The target was the H/ACA RNA-protein complex protein Gar1 from Candidatus Methanomethylophilaceae archaeon.

Target sequence: MDYLGEVETITHDGKIIVRAVTTPDVNNTVFDSLEHKIGTVKRVFGPVDSPYVTVLPTTKADLNGYLNKKTYFKGENRNGKDKGRRGRN

Starting antibody Fv, numbered sequentially along each chain: VH: EVQLVQSGGGLVKPGGSLRLSCAASGITISDYAMSWVRQAPGKGLEWVSVIFVSGSTYYADSVKGRFTISRDNSKNTLYLQMNSLRAEDTAVYYCARPSRNPARPGVMDYWGQGTLVTVSS VL: DIQMTQSPSSLSASVGDRVTITCRASQSIRSLLNWYQQKPGKAPKLLIYAASNLQSGVPSRFSGSGSETEFTLTISSLHPDDFATYYCQQTYRLSSPTFGQGTKVEIK

Predicted structure:
């Protein structure tokens, strides 16, 4: 449950745009601070150091309630999984 | 008014087991993440475990595989099952509620009174 | 996990002194750092959240600053009530929200 970024916009077609502090993998699950599923990462675009993340929400209802909320993801690096220190890869 | 009332501490021999309880009032604990934090005598705070609303659980490396966080929503009570206890587990154990406020998520704004666990032969 | 290191481990100060405590993170945590005060036999009390935001009811002599990996708690003029131990905590990783080892502020 690592910090991803804040919700900046809701698109007209019902997607959530997060202004992120890091780059998640496409298809990562995005959560709120309680570990409720918000949606999944569809794409990542924009500056490398502060990317925008398009999130496909799990529900279309009440999306504006997400504006300015902090979001999280299970931020396993490809080589930094929870099965010890494999960060050499 | 939010209150977290703890019980279940005491003296136990190494290798023994204890279950700590944290009974909540003024909130429904199933709506929040809940956490355990410990403090060895004369030492600093150490985060121990968290349970999220999803039911997912996470543990500090020092207790992983020996401790289990759980809750009983019908009793509005958080638990910490402690197995294979060691002298190093001697501490005051606090239950705490991480905030769900979007301005400060995860900040521990409510704490129980603390429960002493002593692991000694 | 994200390691939080406080400096100094303890200090002695007089009423009216300016006190500065630092907290260093092993990786960037942006501004997701909190400060707590703890007195003997009591649970910790929140002072500062998100690096620089003063919790309601906390005296204005407390302030926080910093971002990324280095953070500071300042008490502009120490009061008798401020002799306590202070802890930083990161909330960047909610699945492992680690604390610093603490800084004890003692009366000189």
């Amino acid at each position: 449950m690592d910090y991803l970024g804040e919700v900046e916009t809701i698109t007209h077609d019902g997607k959530i745009i997060v202004r992120a502090v890091t780059t998640p993998d496409v298809n990562n699950t995005v959560f709120d601070s309680l570990e409720h599923k918000i949606g999944t990462v569809k794409r990542v675009f924009g500056p490398v150091d502060s990317p925008y993340v398009t999130v496909l929400p799990t529900t279309k209802a009440d999306l504006n309630g997400y504006l300015n909320k902090k979001t999280y993801f299970k931020g396993e690096n490809r080589n930094g999984k929870d099965k010890g220190r494999r960060g050499r890869n | 008014e939010v209150q977290l009332v703890q019980s279940g501490g005491g003296l136990v021999k190494p290798g023994g087991s204890l279950r700590l309880s944290c009974a909540a009032s003024g909130i429904t604990i199933s709506d929040y993440a809940m956490s355990w934090v410990r403090q060895a005598p004369g030492k600093g705070l150490e985060w121990v475990s968290v349970i999220f609303v999803s039911g997912s659980t996470y543990y500090a490396d020092s207790v992983k595989g020996r401790f289990t966080i759980s809750r009983d929503n019908s009793k509005n009570t958080l638990y910490l099952q402690m197995n294979s206890l060691r002298a190093e587990d001697t501490a005051v154990y606090y239950c705490a509620r991480p905030s769900r406020n979007p301005a400060r998520p995860g900040v521990m704004d409510y704490w129980g009174q603390g429960t002493l666990v002593t692991v000694s032969s | 996990d994200i390691q939080m290191t406080q400096s100094p481990s303890s200090l002695s100060a007089s009423v009216g002194d300016r006190v500065t405590i630092t907290c260093r993170a092993s990786q960037s945590i942006r501004s997701l750092l909190n400060w707590y005060q703890q007195k003997p036999g009591k649970a910790p009390k929140l002072l500062i959240y998100a690096a620089s935001n003063l919790q309601s009811g906390v005296p204005s002599r407390f302030s926080g600053s910093g971002s990324e990996t280095e953070f500071t708690l300042t008490i502009s003029s120490l009061h008798p009530d401020d002799f306590a131990t202070y802890y930083c905590q990161q909330t960047y990783r909610l699945s492992s929200p680690t604390f610093g080892q603490g800084t004890k502020v003692e009366i000189k």

All structures and binding effects described here were computed, and none was measured.

## Step 1: heavy 52 and 53

Heavy Phe52Met and Val53Leu, both in CDR-H2, were together predicted to impair binding severely. In the starting design, Phe52 lay against target Met1, Leu34 and Glu35, while Val53 touched Leu34 and His36 and shared a backbone hydrogen bond with Leu34. The variant could not be placed reliably on the target, and both swaps were dropped.

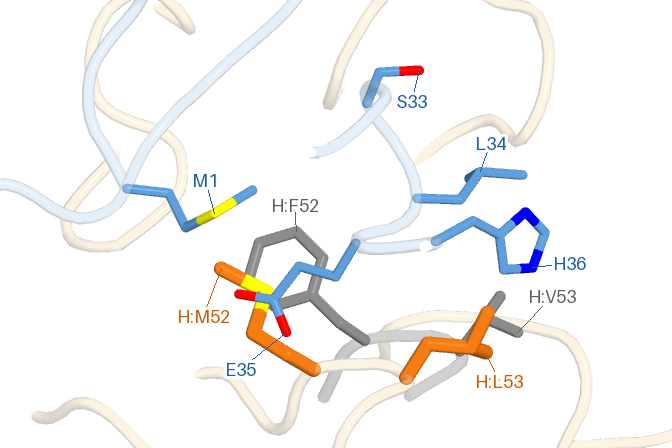
Heavy Phe52Met and Val53Leu near target Met1, Leu34, Glu35 and His36, with old side chains in gray, new ones in orange and target residues in blue. Each close-up shows one of several predicted models, with close polar atoms joined by dashes; the text goes by what most predictions agree on, which may be fewer bonds.

## Step 2: heavy 53

On its own, heavy Val53Leu was predicted to weaken binding greatly. Leucine still reached target Leu34 but lost the backbone hydrogen bond and the His36 contact. The longer side chain may have made close approach of the backbones harder in this design. Valine was kept.

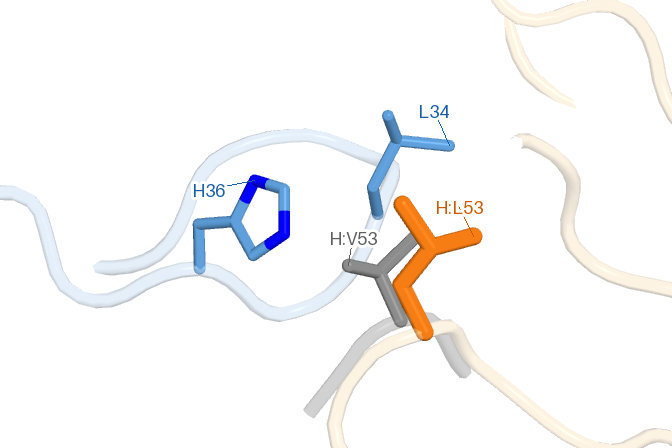
Heavy Val53Leu with target Leu34 and His36.

## Step 3: heavy 33

A large loss of binding was predicted for heavy Ala33Leu in CDR-H1. Alanine had only grazed target Leu34, whereas leucine rested against it. However, heavy Val53 lost its backbone bond to Leu34 and its contact with His36, suggesting that the added bulk displaced CDR-H2. The starting design remained the best so far.

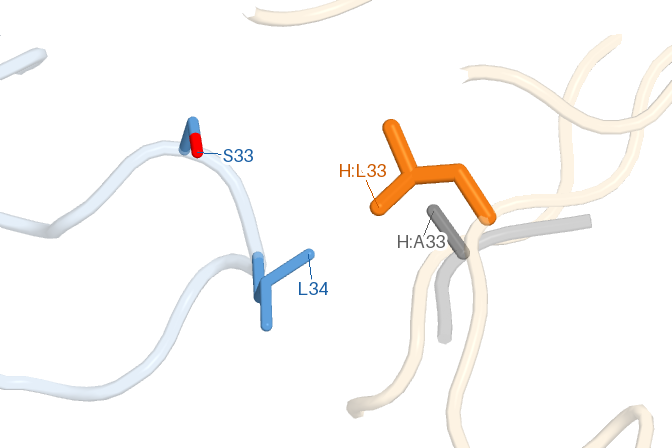
Heavy Ala33Leu beside target Ser33 and Leu34.

## Step 4: heavy 104

Heavy Arg104Lys, in CDR-H3, was predicted to improve binding. Neither side chain held a lasting contact with the target, but neighboring heavy Pro105 now met target Tyr72, and the backbone of light Thr91 gained a hydrogen bond to that tyrosine. The benefit was presumably indirect, with the smaller cationic side chain perhaps letting the loops settle differently. This became the best design so far.

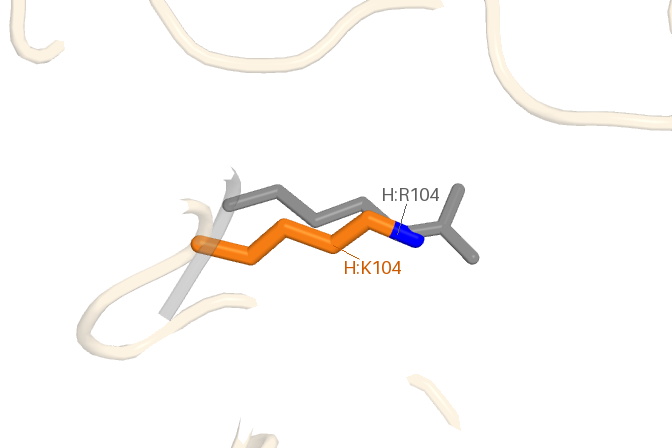
Heavy Arg104Lys, with no target residue near enough to be drawn.

## Step 5: heavy 53 and 102

Combining heavy Val53Leu with heavy Pro102Asp was predicted to leave binding essentially unchanged. In CDR-H3, Pro102 had rested on target Lys69; aspartate formed a salt bridge with it and a backbone hydrogen bond to Lys70. Leu53 preserved valine's contacts this time, so leucine could be accommodated in some settings. Heavy Pro105 gained target Ser33 and light Ser95 fitted against Met1, but the Tyr72 contacts from step 4 disappeared. Gains and losses may have canceled, and neither swap was retained.

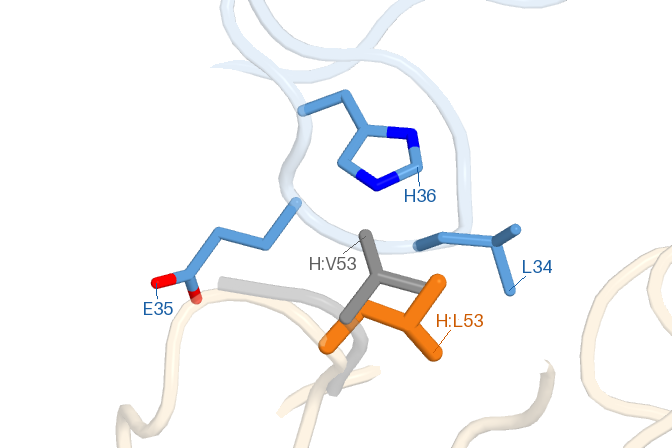
Heavy Val53Leu with target Leu34, Glu35 and His36.

## Step 6: heavy 52 and light 94

Heavy Phe52Leu with light Leu94Lys was predicted to weaken binding sharply. Leu94, in CDR-L3, had nestled among target Met1, Ser33 and Tyr72, bonding backbone to backbone with Met1, which heavy Phe52 also touched. No dependable complex emerged. Either a charge in this largely nonpolar spot or the loss of the aromatic ring could have been responsible, and the pair was discarded.

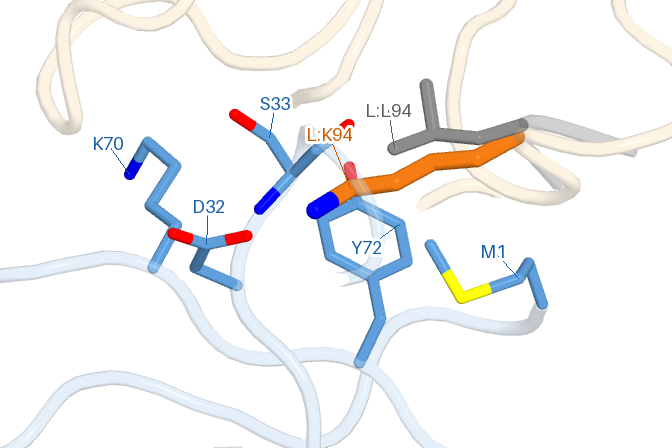
Light Leu94Lys, overlaid on the earlier design's pose, near target Met1, Ser33 and Tyr72.

## Step 7: heavy 105 and light 95

The pairing of heavy Pro105Tyr and light Ser95Gln was predicted to impair binding heavily. Pro105 had sat against target Lys70 and Tyr72, and Ser95 had hydrogen-bonded to the Met1 backbone. Both replacements were larger, and tyrosine also removed proline's restraint on the loop. With the variant's position on the target uncertain, the cause could not be traced, and neither swap was kept.

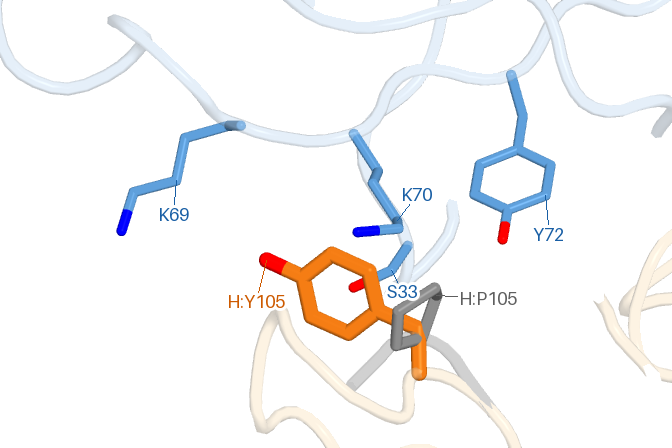
Heavy Pro105Tyr near target Ser33, Lys69, Lys70 and Tyr72.

## Step 8: heavy 52 and 100

Binding was predicted to weaken greatly with heavy Phe52Tyr and Arg100Tyr. In CDR-H3, Tyr100 touched target Leu34 as arginine had. Tyr52 kept Leu34 and Glu35 but lost Met1. Its hydroxyl may have suited the space beside methionine poorly, although removing the charge at 100 could also have mattered. Both swaps were set aside.

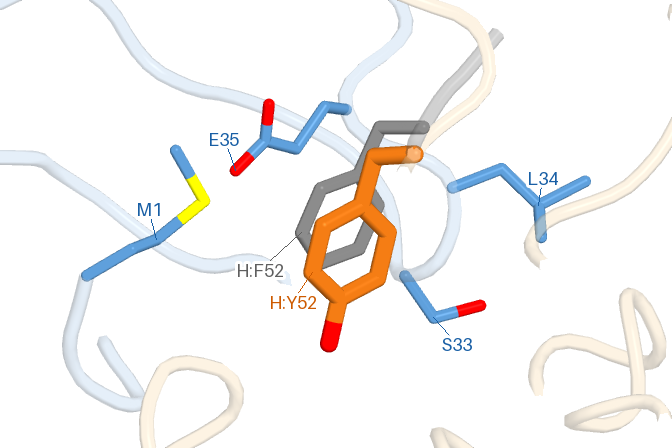
Heavy Phe52Tyr with target Met1, Ser33, Leu34 and Glu35.

## Step 9: light 94

Light Leu94Trp alone was predicted to impair binding severely. Leucine's fit among target Met1, Ser33 and Tyr72 gave way to a model with no trustworthy binding arrangement. The indole ring was probably too bulky for this space, and leucine stayed.

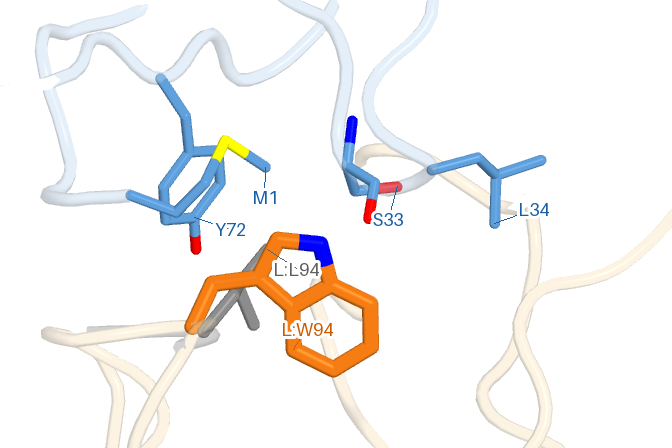
Light Leu94Trp, superimposed on the earlier design's pose, among target Met1, Ser33, Leu34 and Tyr72.

## Step 10: heavy 53 and light 94

Together, heavy Val53Gln and light Leu94Phe were predicted to weaken binding drastically. The original residues had formed backbone hydrogen bonds to target Leu34 and Met1, respectively. A longer polar side chain at the first site or a rigid ring at the second might have disturbed those pairings, but the complex was too uncertain to tell. The step 4 design remained the best so far.

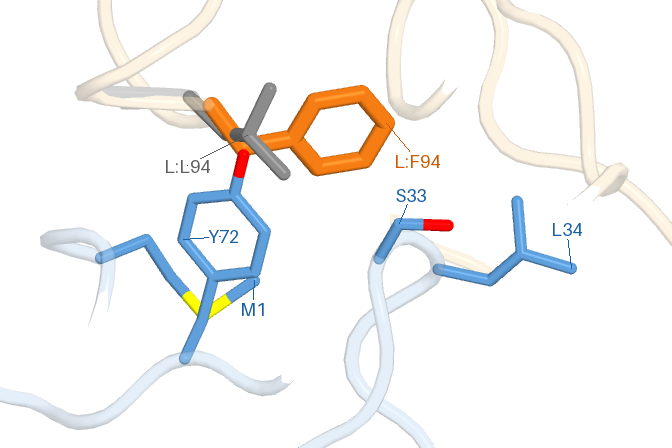
Light Leu94Phe, placed on the earlier design's pose, near target Met1, Ser33, Leu34 and Tyr72.

## Step 11: heavy 52 and 58

Heavy Phe52Leu and Tyr58Val, both in CDR-H2, were predicted to impair binding greatly. Leu52 retained target Leu34 and Glu35 but no longer reached Met1. Tyr58 had only brushed Met1, Glu35 and Lys74, and valine made no persistent contact. The antibody also sat differently on the target, suggesting that one or both rings helped to orient it. The pair was rejected.

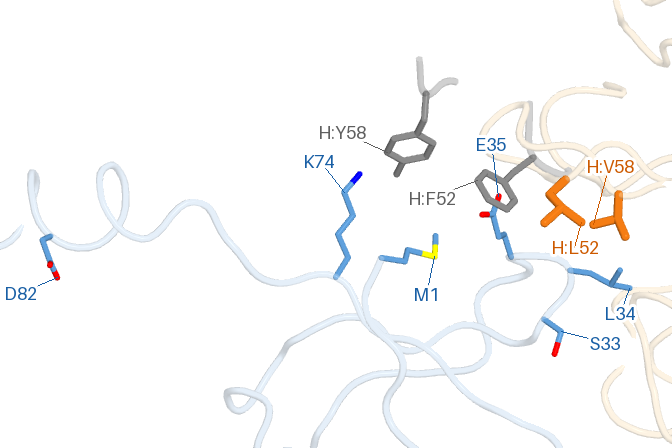
Heavy Phe52Leu and Tyr58Val with target Met1, Leu34, Glu35 and Lys74.

## Step 12: light 32 and 94

For light Leu32Ile with light Leu94Tyr, the prediction was much weaker binding. Leu32, in CDR-L1, had leaned on target Tyr3 and Lys70, while Leu94 lay by Met1, Ser33 and Tyr72. The variant found no reliable placement. Isoleucine's branching near the backbone or tyrosine's size may have spoiled the fit, and both leucines were retained.

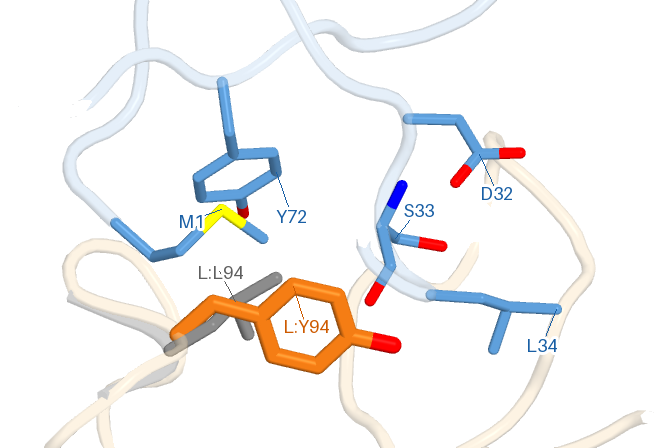
Light Leu94Tyr, laid over the earlier design's pose, near target Met1, Ser33, Leu34 and Tyr72.

## Step 13: light 32

Light Leu32Gly was predicted to weaken binding severely. It removed the side chain that had met target Tyr3 and Lys70, and no well-defined complex remained. Lost nonpolar contact and a more flexible loop were both plausible causes. The swap was not carried forward.

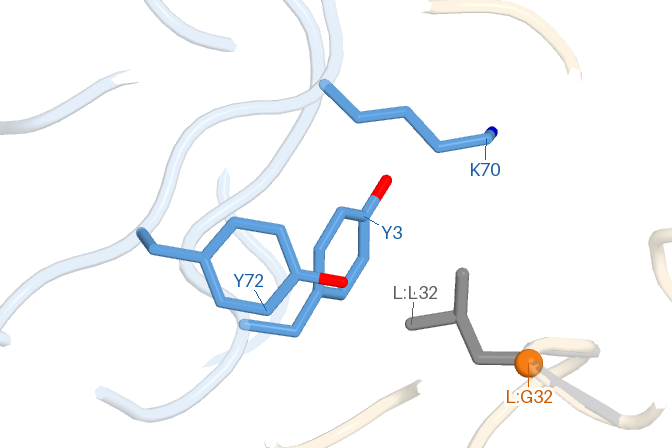
Light Leu32Gly, overlaid on the earlier design's pose, with target Tyr3, Lys70 and Tyr72.

## Step 14: heavy 102 and light 30

Heavy Pro102Asp with light Arg30His was predicted to strengthen binding. Aspartate kept proline's contact with target Lys69 and added a salt bridge to it. In CDR-L1, histidine lay against target Val21 as arginine had, while carrying less positive charge beside that nonpolar residue. The salt bridge was a plausible contributor, but neither swap was tried alone, and aspartate had brought no net gain in step 5. With both swaps, this became the best design so far.

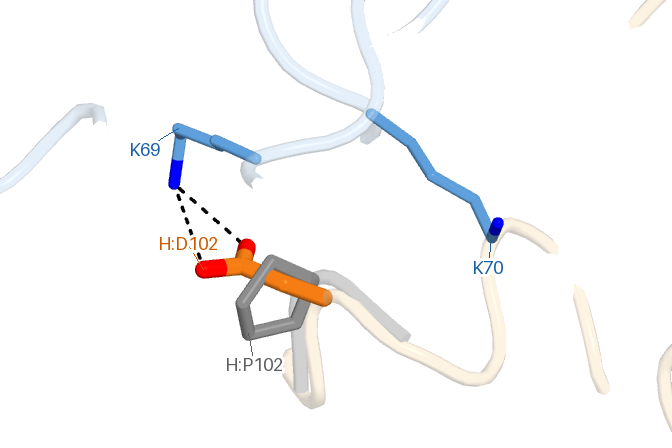
Heavy Pro102Asp beside target Lys69 and Lys70.

## Step 15: light 95

Little change in binding was predicted for light Ser95Thr. Threonine preserved the hydrogen bond to the target Met1 backbone and added nonpolar contact with that residue. The shared hydroxyl apparently mattered more than the extra methyl group, and serine was kept.

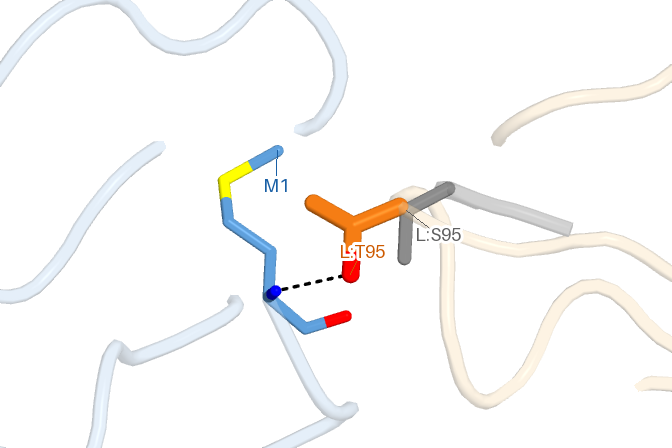
Light Ser95Thr with target Met1.

## Step 16: heavy 31 and light 94

Heavy Asp31Glu and light Leu94Phe were jointly predicted to impair binding greatly. In CDR-H1, glutamate only skimmed target Leu34, as aspartate had, and Phe94 kept all of leucine's contacts. Elsewhere, heavy Val53 lost its backbone bond to Leu34, and light Thr91 its bond to Tyr72. Heavy Asp102 traded the Lys69 salt bridge for contact and hydrogen bonding with Lys70. The ring may have fitted only by shifting the interface, although a role for Glu31 could not be excluded. Neither swap was adopted.

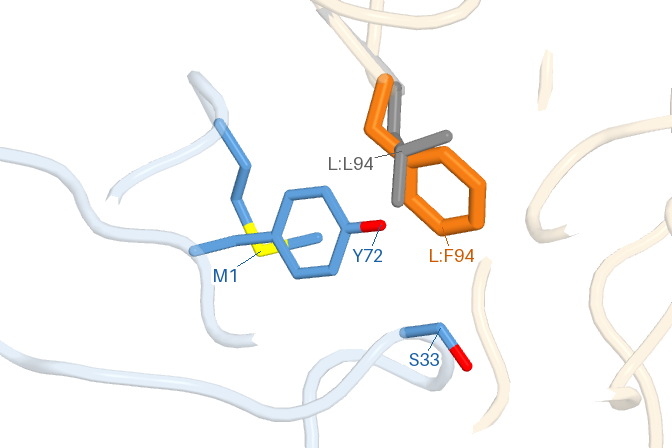
Light Leu94Phe among target Met1, Ser33 and Tyr72.

## The resulting design

The best design overall came from step 14 and carried heavy Pro102Asp, heavy Arg104Lys and light Arg30His. It was predicted to bind far more strongly than the starting antibody, and its interface was modelled with confidence.

Final sequence: VH: EVQLVQSGGGLVKPGGSLRLSCAASGITISDYAMSWVRQAPGKGLEWVSVIFVSGSTYYADSVKGRFTISRDNSKNTLYLQMNSLRAEDTAVYYCARPSRNDAKPGVMDYWGQGTLVTVSS VL: DIQMTQSPSSLSASVGDRVTITCRASQSIHSLLNWYQQKPGKAPKLLIYAASNLQSGVPSRFSGSGSETEFTLTISSLHPDDFATYYCQQTYRLSSPTFGQGTKVEIK

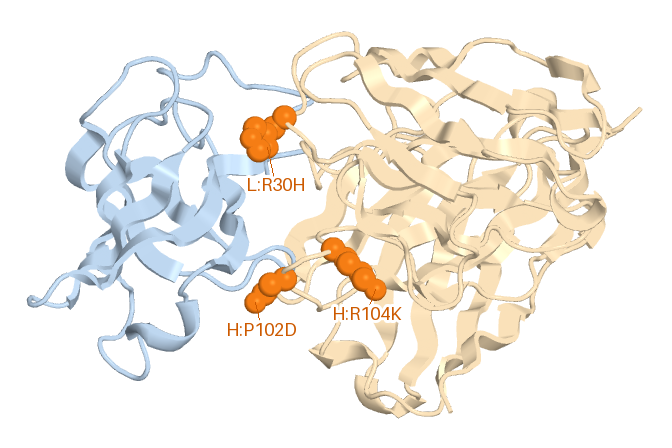
The whole final complex, with the target in pale blue, the antibody in pale orange and side chains that differ from the start as orange spheres.

## What the predictions favored

At the target's N terminus, the predictions favored backbone pairing of light Leu94 with Met1 and light Tyr92 with Tyr3, supported by a salt bridge from light Arg93 to Asp2. Light 94 and 32 were best as leucine, and light 95 as a small hydroxyl-bearing residue.

At the target's Leu34–His36 loop, they favored phenylalanine at heavy 52, compact valine at heavy 53 and small alanine at heavy 33. Heavy Arg100 flanked Leu34, while the hydroxyls of heavy Ser54, Ser56 and Tyr58 bonded to Glu35, with Tyr58 also reaching Lys74.

Near the target's Lys69–Tyr72 stretch, they favored lysine at heavy 104, with heavy Pro105 and the light Thr91 backbone engaging Tyr72. Aspartate at heavy 102, facing Lys69, was favored in combination with histidine at light 30, beside target Val21.

The predictions argued against added bulk at heavy 33 or light 94 and against removing the side chain at light 32. Every variant that replaced heavy Phe52 also fared poorly, though always alongside another swap. Above all, they disfavored extra bulk that came at the cost of the backbone hydrogen bond to target Leu34.